Student: The target is an Hsp70 family protein from Actinomycetota, possibly just one domain: MSDRAYHLGIDLGTTFTACGLARDGRAEVVTLGVRTAAVPTVAHRLAGGAFLGGEAAENRAVSEPARVAREFKRRLGDPTPLLLGGQPVDPTRLYAEVLGWVVDHARTTEGQGPELVAVTHPAT
The starting binder is a nanobody, numbered sequentially along its chain: QVQLVESGGGLVQAGGSLRLSCAASGFTFPPIVLAWYRQAPGKEREWVAAIIIGIGATKYADSVKGRFTISRDNAKNTVYLQMNSLKPEDTAVYYCYVLANRQYWGQGTQVTVSA

Predicted structure:
Amino acid sequence: MSDRAYHLGIDLGTTFTACGLARDGRAEVVTLGVRTAAVPTVAHRLAGGAFLGGEAAENRAVSEPARVAREFKRRLGDPTPLLLGGQPVDPTRLYAEVLGWVVDHARTTEGQGPELVAVTHPAT
Amino acid sequence: QVQLVESGGGLVQAGGSLRLSCAASGFTFPPIVLAWYRQAPGKEREWVAAIIIGIGATKYADSVKGRFTISRDNAKNTVYLQMNSLKPEDTAVYYCYVLANRQYWGQGTQVTVSA
């Protein structure tokens, strides 16, 4: 039996990503990391072409630094691709991949997907 | 309950064109990302094109730039991929992807480009 519906707000920042949910007029912080509310805004390109986000991606930076991207939000609108494991990847794609990761994480943690997702756009 | 149904695939000669459609049924959540991926046998799934709705960005993989166009029809809840100047290396199963309340994938439509 599904619990109650919620709205998800995502703050995908240049350095850190955080999100919260709203349910029954109350806001809660979503724990995106291990016991942490925020995680680094990083994406790790797996050998199969999928992307890993959050602390798992940051942990991969030690062993596979050439496959981890950072600060790609600052590059939205920049046509220059990033090289991840020798493969060009558009920063806009990385932004979308991290959004997907956050939504999937929230869905898994809450047992159901949000009814609405809002993405915060700080002025840059 | 949400289903993504791709159509418009088939066999076409090199240099030809195809238009893929992805109809979303049962869709009640506003999308934030619309995309097409493809996968050839023995290869990893490859990103092709995307629309990031919140920022109004439309982007393409380098291998398809200038030949493919992603678009949407909000009234019909349909995403399109217009594929022109097709090459044999475009042969793959093409998948529709939507990010909304979760990640949704279609079942795929085969595109085969003969020399």
How does it sit?

Tutor: Its loops and framework cover the target's helix from Thr92 to Arg107, with CDR1 reaching the neighboring Glu115, Leu116 and Val117. In the framework, Tyr37 hydrogen-bonds to target Glu97, Glu44 pairs with target Arg45, and Trp47 rests on target Asp90 and Arg93. All structures here are modeled, so every binding effect is a prediction rather than a measurement.

Student: In CDR3, Asn101 touches the target's Gly113 and Pro114, and Arg102 lies against the target's like-charged Arg107. Does changing asparagine 101 to alanine and arginine 102 to phenylalanine help or hurt?

Tutor: It hurts predicted binding badly. No reliable pose emerges, so removing the apparent repulsion is not enough, and neither change can be blamed alone.

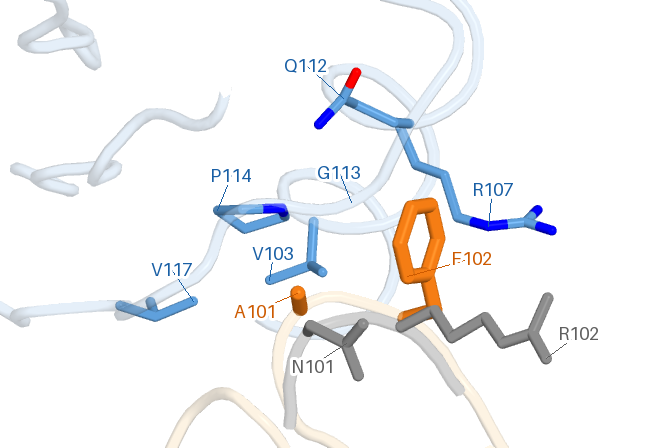
Asparagine 101 to alanine and arginine 102 to phenylalanine, overlaid on the earlier pose near target Pro114 and Arg107, with old side chains gray, new ones orange and target residues blue. These views use one predicted model apiece and draw its polar contacts as dashes; the text counts only contacts that most of the models share.

Student: What should I expect from asparagine 101 to aspartate, beside that same target loop?

Tutor: Weaker binding, likely. The pose becomes uncertain. The shapes are similar, so the added charge or the lost amide hydrogen-bond donor may be responsible.

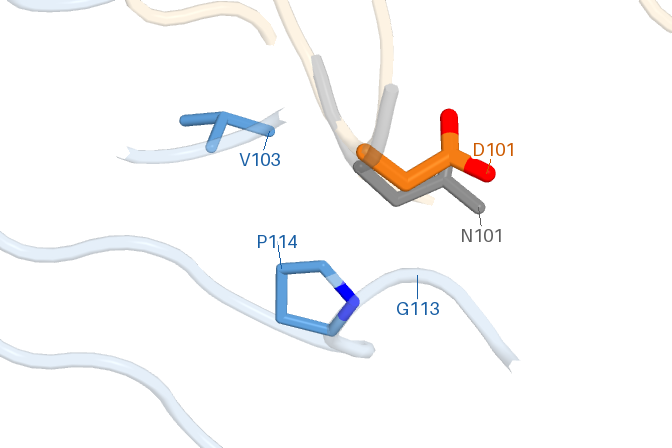
Asparagine 101 to aspartate, with target Val103, Gly113 and Pro114.

Student: Val33 in CDR1 sits on the target's Ala96. Does valine 33 to threonine gain affinity?

Tutor: No, predicted affinity falls sharply, and the binder has no dependable placement. Threonine keeps the shape but probably buries a hydroxyl against a nonpolar surface.

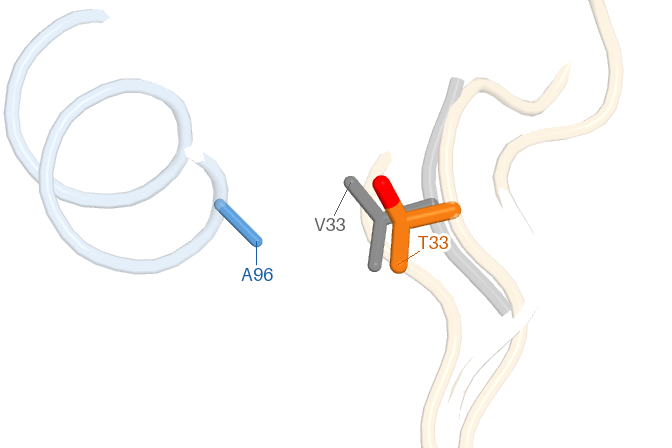
Valine 33 to threonine, overlaid on the earlier pose by target Ala96.

Student: At those same Ala96 and Gly113–Pro114 contacts, do valine 33 to leucine and asparagine 101 to glutamine help or hurt?

Tutor: They hurt greatly in the prediction, leaving no clear pose. Both side chains grow, and either might crowd a close fit.

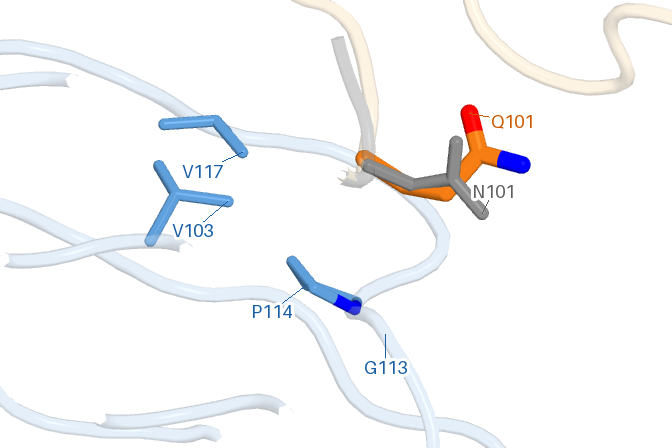
Asparagine 101 to glutamine, overlaid on the earlier pose near target Gly113 and Pro114.

Student: Gly54 in CDR2 grazes the target's His121. What would glycine 54 to arginine do?

Tutor: Expect much weaker binding. The model finds no convincing arrangement, perhaps because a long, charged side chain cannot fit beside the target's strand.

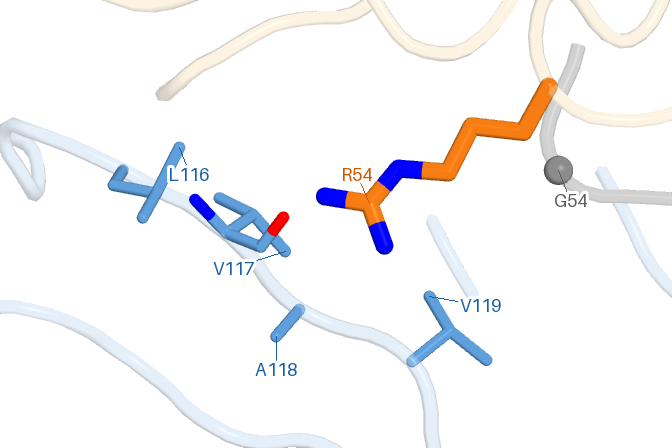
Glycine 54 to arginine, overlaid on the earlier pose beside target Leu116 to Val119.

Student: Tyr97, at the base of CDR3, only brushes the target's Gly100. Does tyrosine 97 to valine raise affinity?

Tutor: No, modeled affinity drops steeply and the pose is unreliable. So light a contact doesn't explain that; the ring may support the binder's own loop.

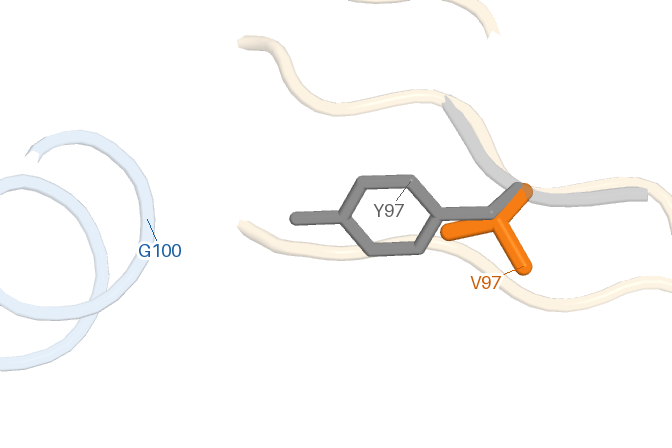
Tyrosine 97 to valine, overlaid on the earlier pose by target Gly100.

Student: Phe29 in CDR1 rests on the target's Glu115, and Gln103 in CDR3 on its Gly100. Do phenylalanine 29 to tyrosine and glutamine 103 to arginine help or hurt?

Tutor: They help predicted binding, and this mutant becomes the working design. Tyr29 keeps the old contact, while Arg103 adds salt bridges to the target's Glu97 and Asp104. Matching that acidic patch is a plausible benefit, though the two changes share the credit.

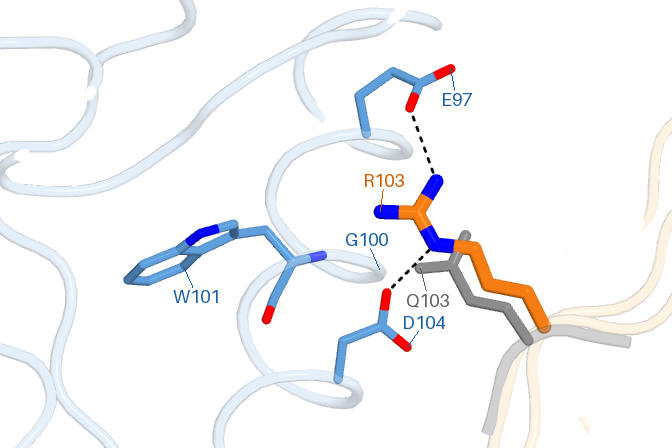
Glutamine 103 to arginine, with target Glu97, Gly100 and Asp104.

Student: Ile55 in CDR2 now lies against the target's Tyr95 and His121, with Asn101 still on its Gly113 and Pro114. What about isoleucine 55 to threonine with asparagine 101 to leucine?

Tutor: Expect far weaker binding, with no settled pose. One site loses nonpolar bulk and the other a polar amide; either could matter.

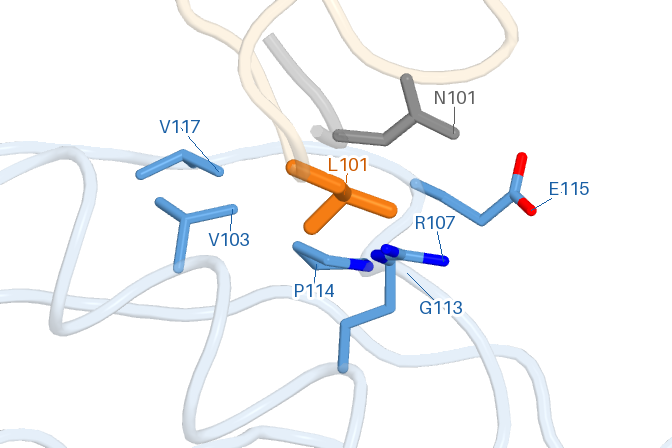
Asparagine 101 to leucine, overlaid on the earlier pose near target Gly113, Pro114 and Glu115.

Student: At that Tyr95 and His121 contact, does isoleucine 55 to valine improve affinity?

Tutor: No, it reduces predicted affinity. Valine keeps the target's Tyr95 but trades His121 for Pro122, suggesting that isoleucine's extra carbon fills this spot better.

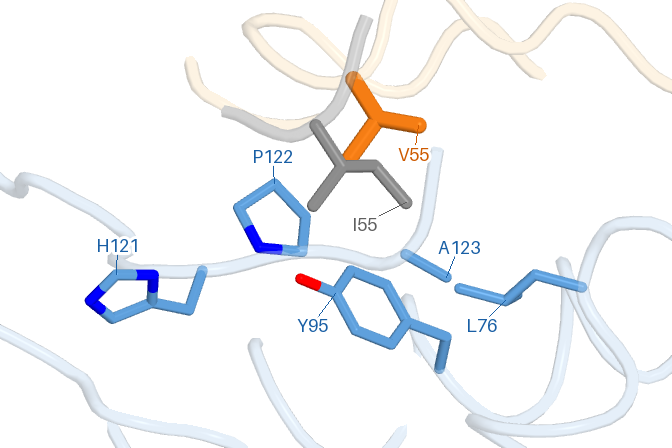
Isoleucine 55 to valine, with target Tyr95, His121 and Pro122.

Student: Gly54 skims the target's Val119 and His121, while Lys59 touches its Thr92 and hydrogen-bonds to its Leu76 backbone. Do glycine 54 to alanine and lysine 59 to arginine help or hurt?

Tutor: They help in the model, and both join the working design. Ala54 settles against target Val119, where a methyl apparently fits although arginine seemed not to. Arg59 forms a salt bridge with target Asp90 and a hydrogen bond to Thr92. Either could drive the gain. Elsewhere, the binder's Ile55 reaches target Leu76 and its Glu44 bonds to the target's Gly48 backbone, while its Arg103 loses the Glu97 bridge.

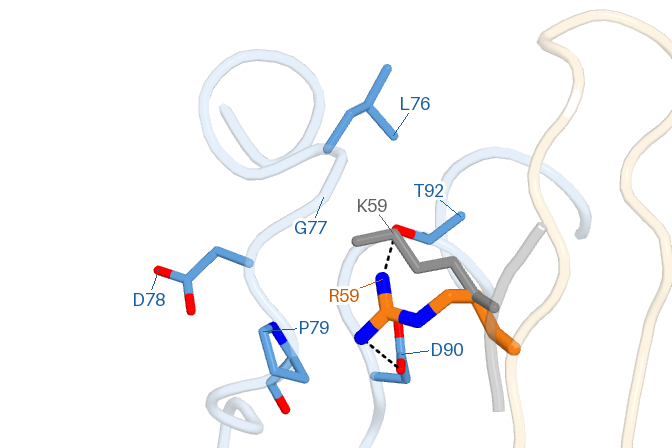
Lysine 59 to arginine, with target Leu76, Asp90 and Thr92.

Student: Asn101 still meets the target's Gly113 and Pro114. What would asparagine 101 to aspartate do in this working design?

Tutor: Expect weaker binding again. This time the pose holds with the same contacts, so they don't explain the loss. Partly burying a charge might.

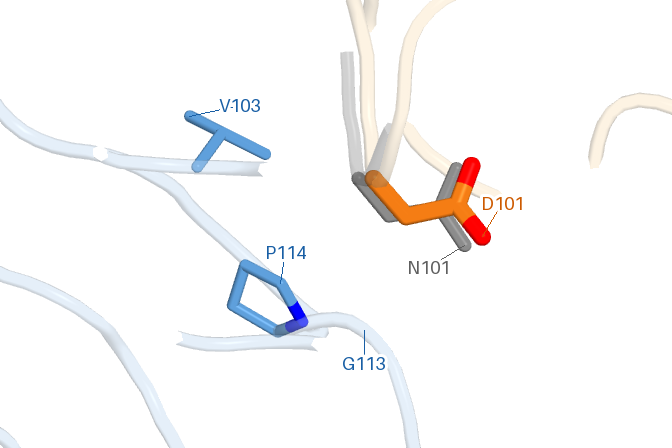
Asparagine 101 to aspartate, beside target Gly113 and Pro114.

Student: Pro30 in CDR1 leans on the target's Leu116. Does proline 30 to isoleucine gain affinity?

Tutor: No, predicted affinity is about unchanged, and proline stays. Isoleucine touches the same leucine, so either nonpolar side chain seems adequate.

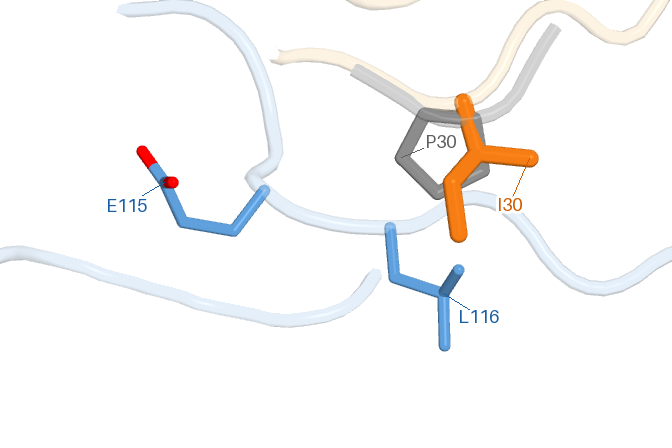
Proline 30 to isoleucine, with target Glu115 and Leu116.

Student: Ala57 in CDR2 hardly reaches the target's Thr92. Does alanine 57 to leucine help or hurt?

Tutor: It helps predicted binding and enters the working design. Leucine spans the target's Leu76 and Thr92, probably filling space that alanine leaves open. The binder's Arg103 regains its Glu97 bridge, though its Ile55 leaves target Leu76 and its Arg59 loses the hydrogen bond to Thr92.

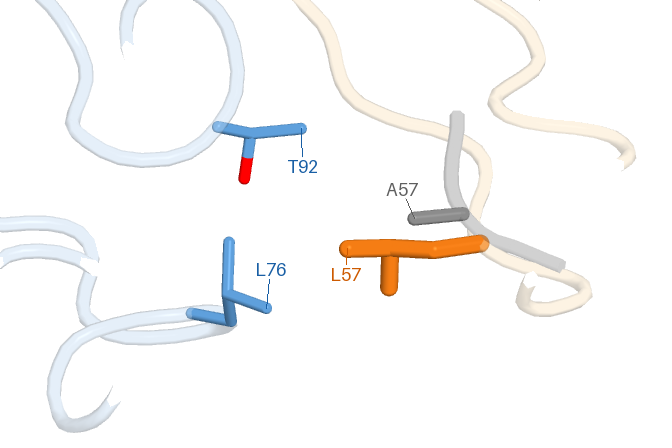
Alanine 57 to leucine, with target Leu76 and Thr92.

Student: Pro30 touches the target's Leu116, and Arg103 lies over its Gly100, bridging Glu97 and Asp104. What about proline 30 to isoleucine with arginine 103 to glutamine?

Tutor: Expect roughly unchanged binding; the working design stays. Ile30 keeps the Leu116 contact, and Gln103 still covers target Gly100 and hydrogen-bonds to Asp104, while the binder's Ile32 slips off target Leu99. The salt bridges look dispensable here, which cautions against crediting arginine alone for the earlier gain.

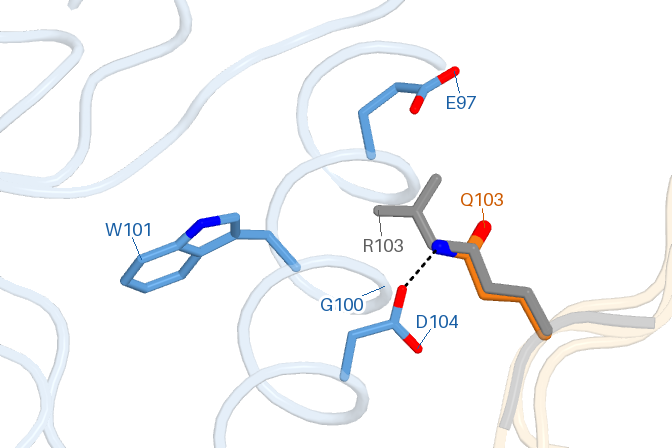
Arginine 103 to glutamine, with target Glu97, Gly100 and Asp104.

Student: Ile52 in CDR2 presses on the target's Thr92 and Tyr95, and Arg102 faces its Arg107. Do isoleucine 52 to serine and arginine 102 to aspartate raise affinity?

Tutor: No, computed affinity falls a long way. The binder adopts a different pose, with Ser52 making no lasting contact and Asp102 merely brushing the target's Leu46 and Leu52 instead of pairing with Arg107. Losing a nonpolar anchor may be the cause, but the changes cannot be separated.

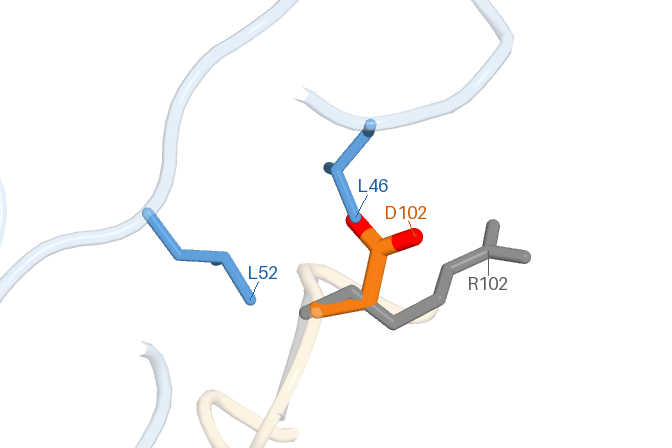
Arginine 102 to aspartate, with the earlier binder overlaid on the new pose near target Leu46 and Leu52.

Student: Leu57 covers the target's Leu76 and Thr92, and Arg103 pairs with its Glu97 and Asp104. Do leucine 57 to valine and arginine 103 to glutamate help or hurt?

Tutor: They hurt severely in the model, with no trustworthy pose. Glutamate would face two acidic residues, and valine may be too short to reach target Leu76.

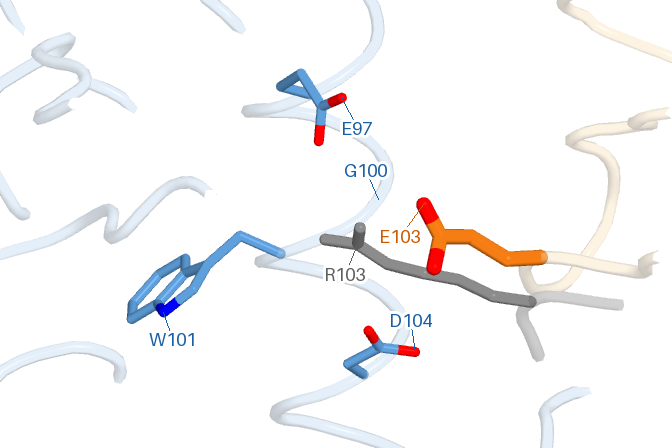
Arginine 103 to glutamate, with target Glu97 and Asp104.

Student: Arg59 now touches the target's Gly77 and Thr92, bonds to its Asp78 backbone and pairs with Asp90. Asn101 remains on its Gly113 and Pro114. What would arginine 59 to leucine with asparagine 101 to leucine do?

Tutor: Expect much weaker binding and an unresolved pose. Leucine cannot make arginine's polar bonds, but Leu101 also appears in an earlier poor mutant, so either may be responsible.

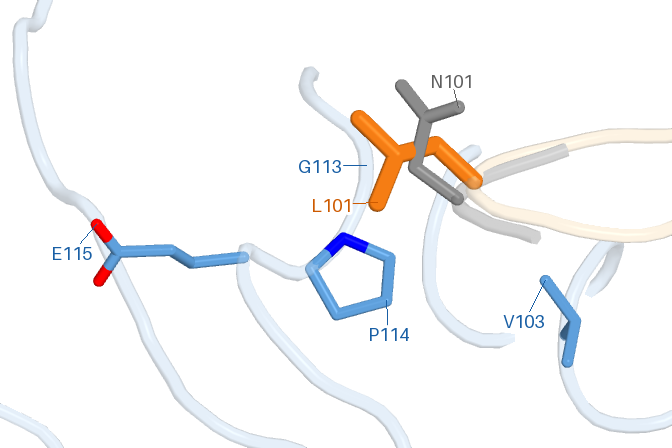
Asparagine 101 to leucine, with target Gly113, Pro114 and Glu115.

Student: Tyr29 rests on the target's Glu115, and Arg103 bridges its Glu97 and Asp104. Do tyrosine 29 to glutamate and arginine 103 to asparagine gain affinity?

Tutor: No, predicted affinity drops greatly. Glu29 stays against Glu115, putting like charges together. Asn103 bonds to the target's Gly100 backbone but no longer reaches either acid, and the binder's Ile32 loses target Leu99. Repulsion and shorter reach could both contribute.

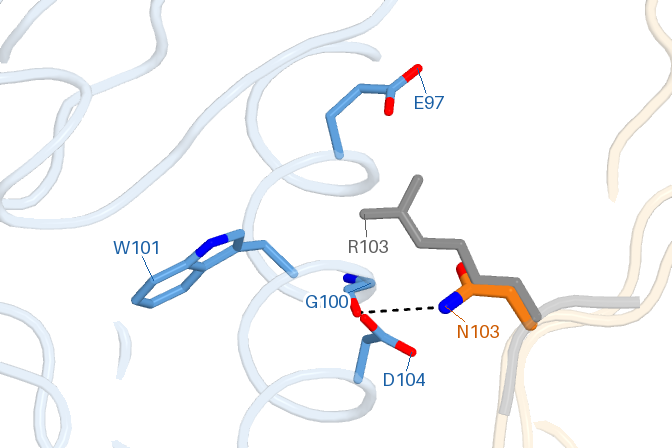
Arginine 103 to asparagine, with target Glu97, Gly100 and Asp104.

Student: The binder's Leu99 nestles against the target's Leu99, Gly100 and Val103, and its Asn101 against Gly113 and Pro114. Do leucine 99 to phenylalanine and asparagine 101 to glycine help or hurt?

Tutor: They hurt predicted binding heavily, and no credible pose remains. The ring may overfill the space on the helix, or glycine may loosen CDR3.

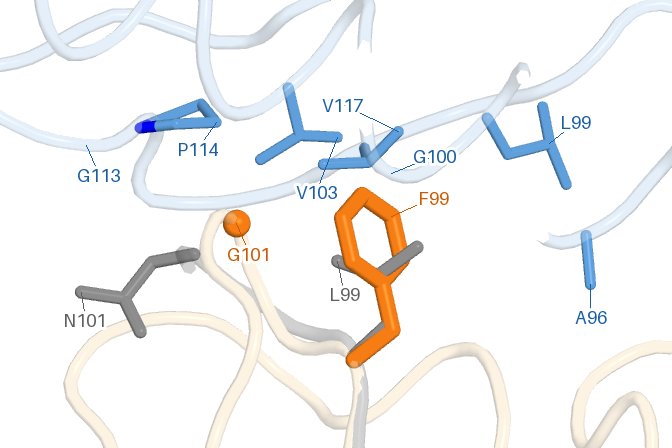
Leucine 99 to phenylalanine and asparagine 101 to glycine, overlaid on the earlier pose near target Leu99, Val103 and Pro114.

Student: Which design comes out best overall?

Tutor: The one carrying phenylalanine 29 to tyrosine, glycine 54 to alanine, alanine 57 to leucine, lysine 59 to arginine and glutamine 103 to arginine. It is predicted to bind far better than the start, with a confidently modeled interface.

Its sequence is: QVQLVESGGGLVQAGGSLRLSCAASGFTYPPIVLAWYRQAPGKEREWVAAIIIAIGLTRYADSVKGRFTISRDNAKNTVYLQMNSLKPEDTAVYYCYVLANRRYWGQGTQVTVSA

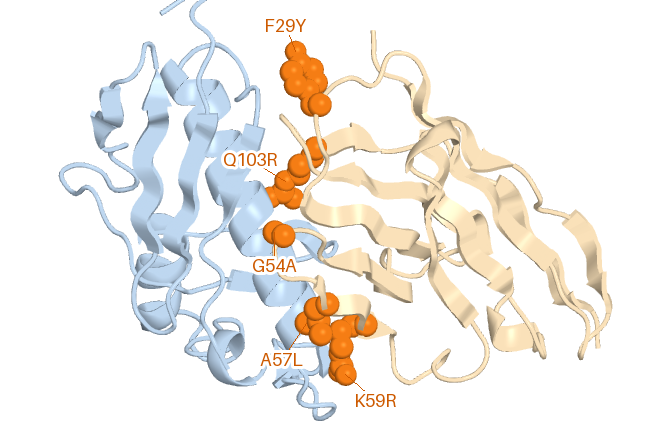
The final complex, with the target pale blue, the binder pale orange and the side chains that differ from the start as orange spheres.

Student: So what does this target want from a binder?

Tutor: The predictions favor closely fitted nonpolar side chains along its helix: Val33 on target Ala96, Ile52 and Ile55 around target Tyr95, and Leu99 beside target Val103. At the edge, they favor Leu57 reaching target Leu76 and Thr92, and a small Ala54 against target Val119.

Around that core, they favor Arg59 facing target Asp90, arginine or glutamine at binder position 103 reaching target Asp104, and an aromatic ring at binder position 29. The binder's position 30 accepts proline or isoleucine. Keep its Tyr97 and Asn101, since every mutant replacing either fares worse, and be wary of replacing Arg102, although it is only changed alongside other residues. Avoid polar or shorter side chains in the nonpolar core, a large residue at 54, and negative charge at 101 or facing the target's acidic residues.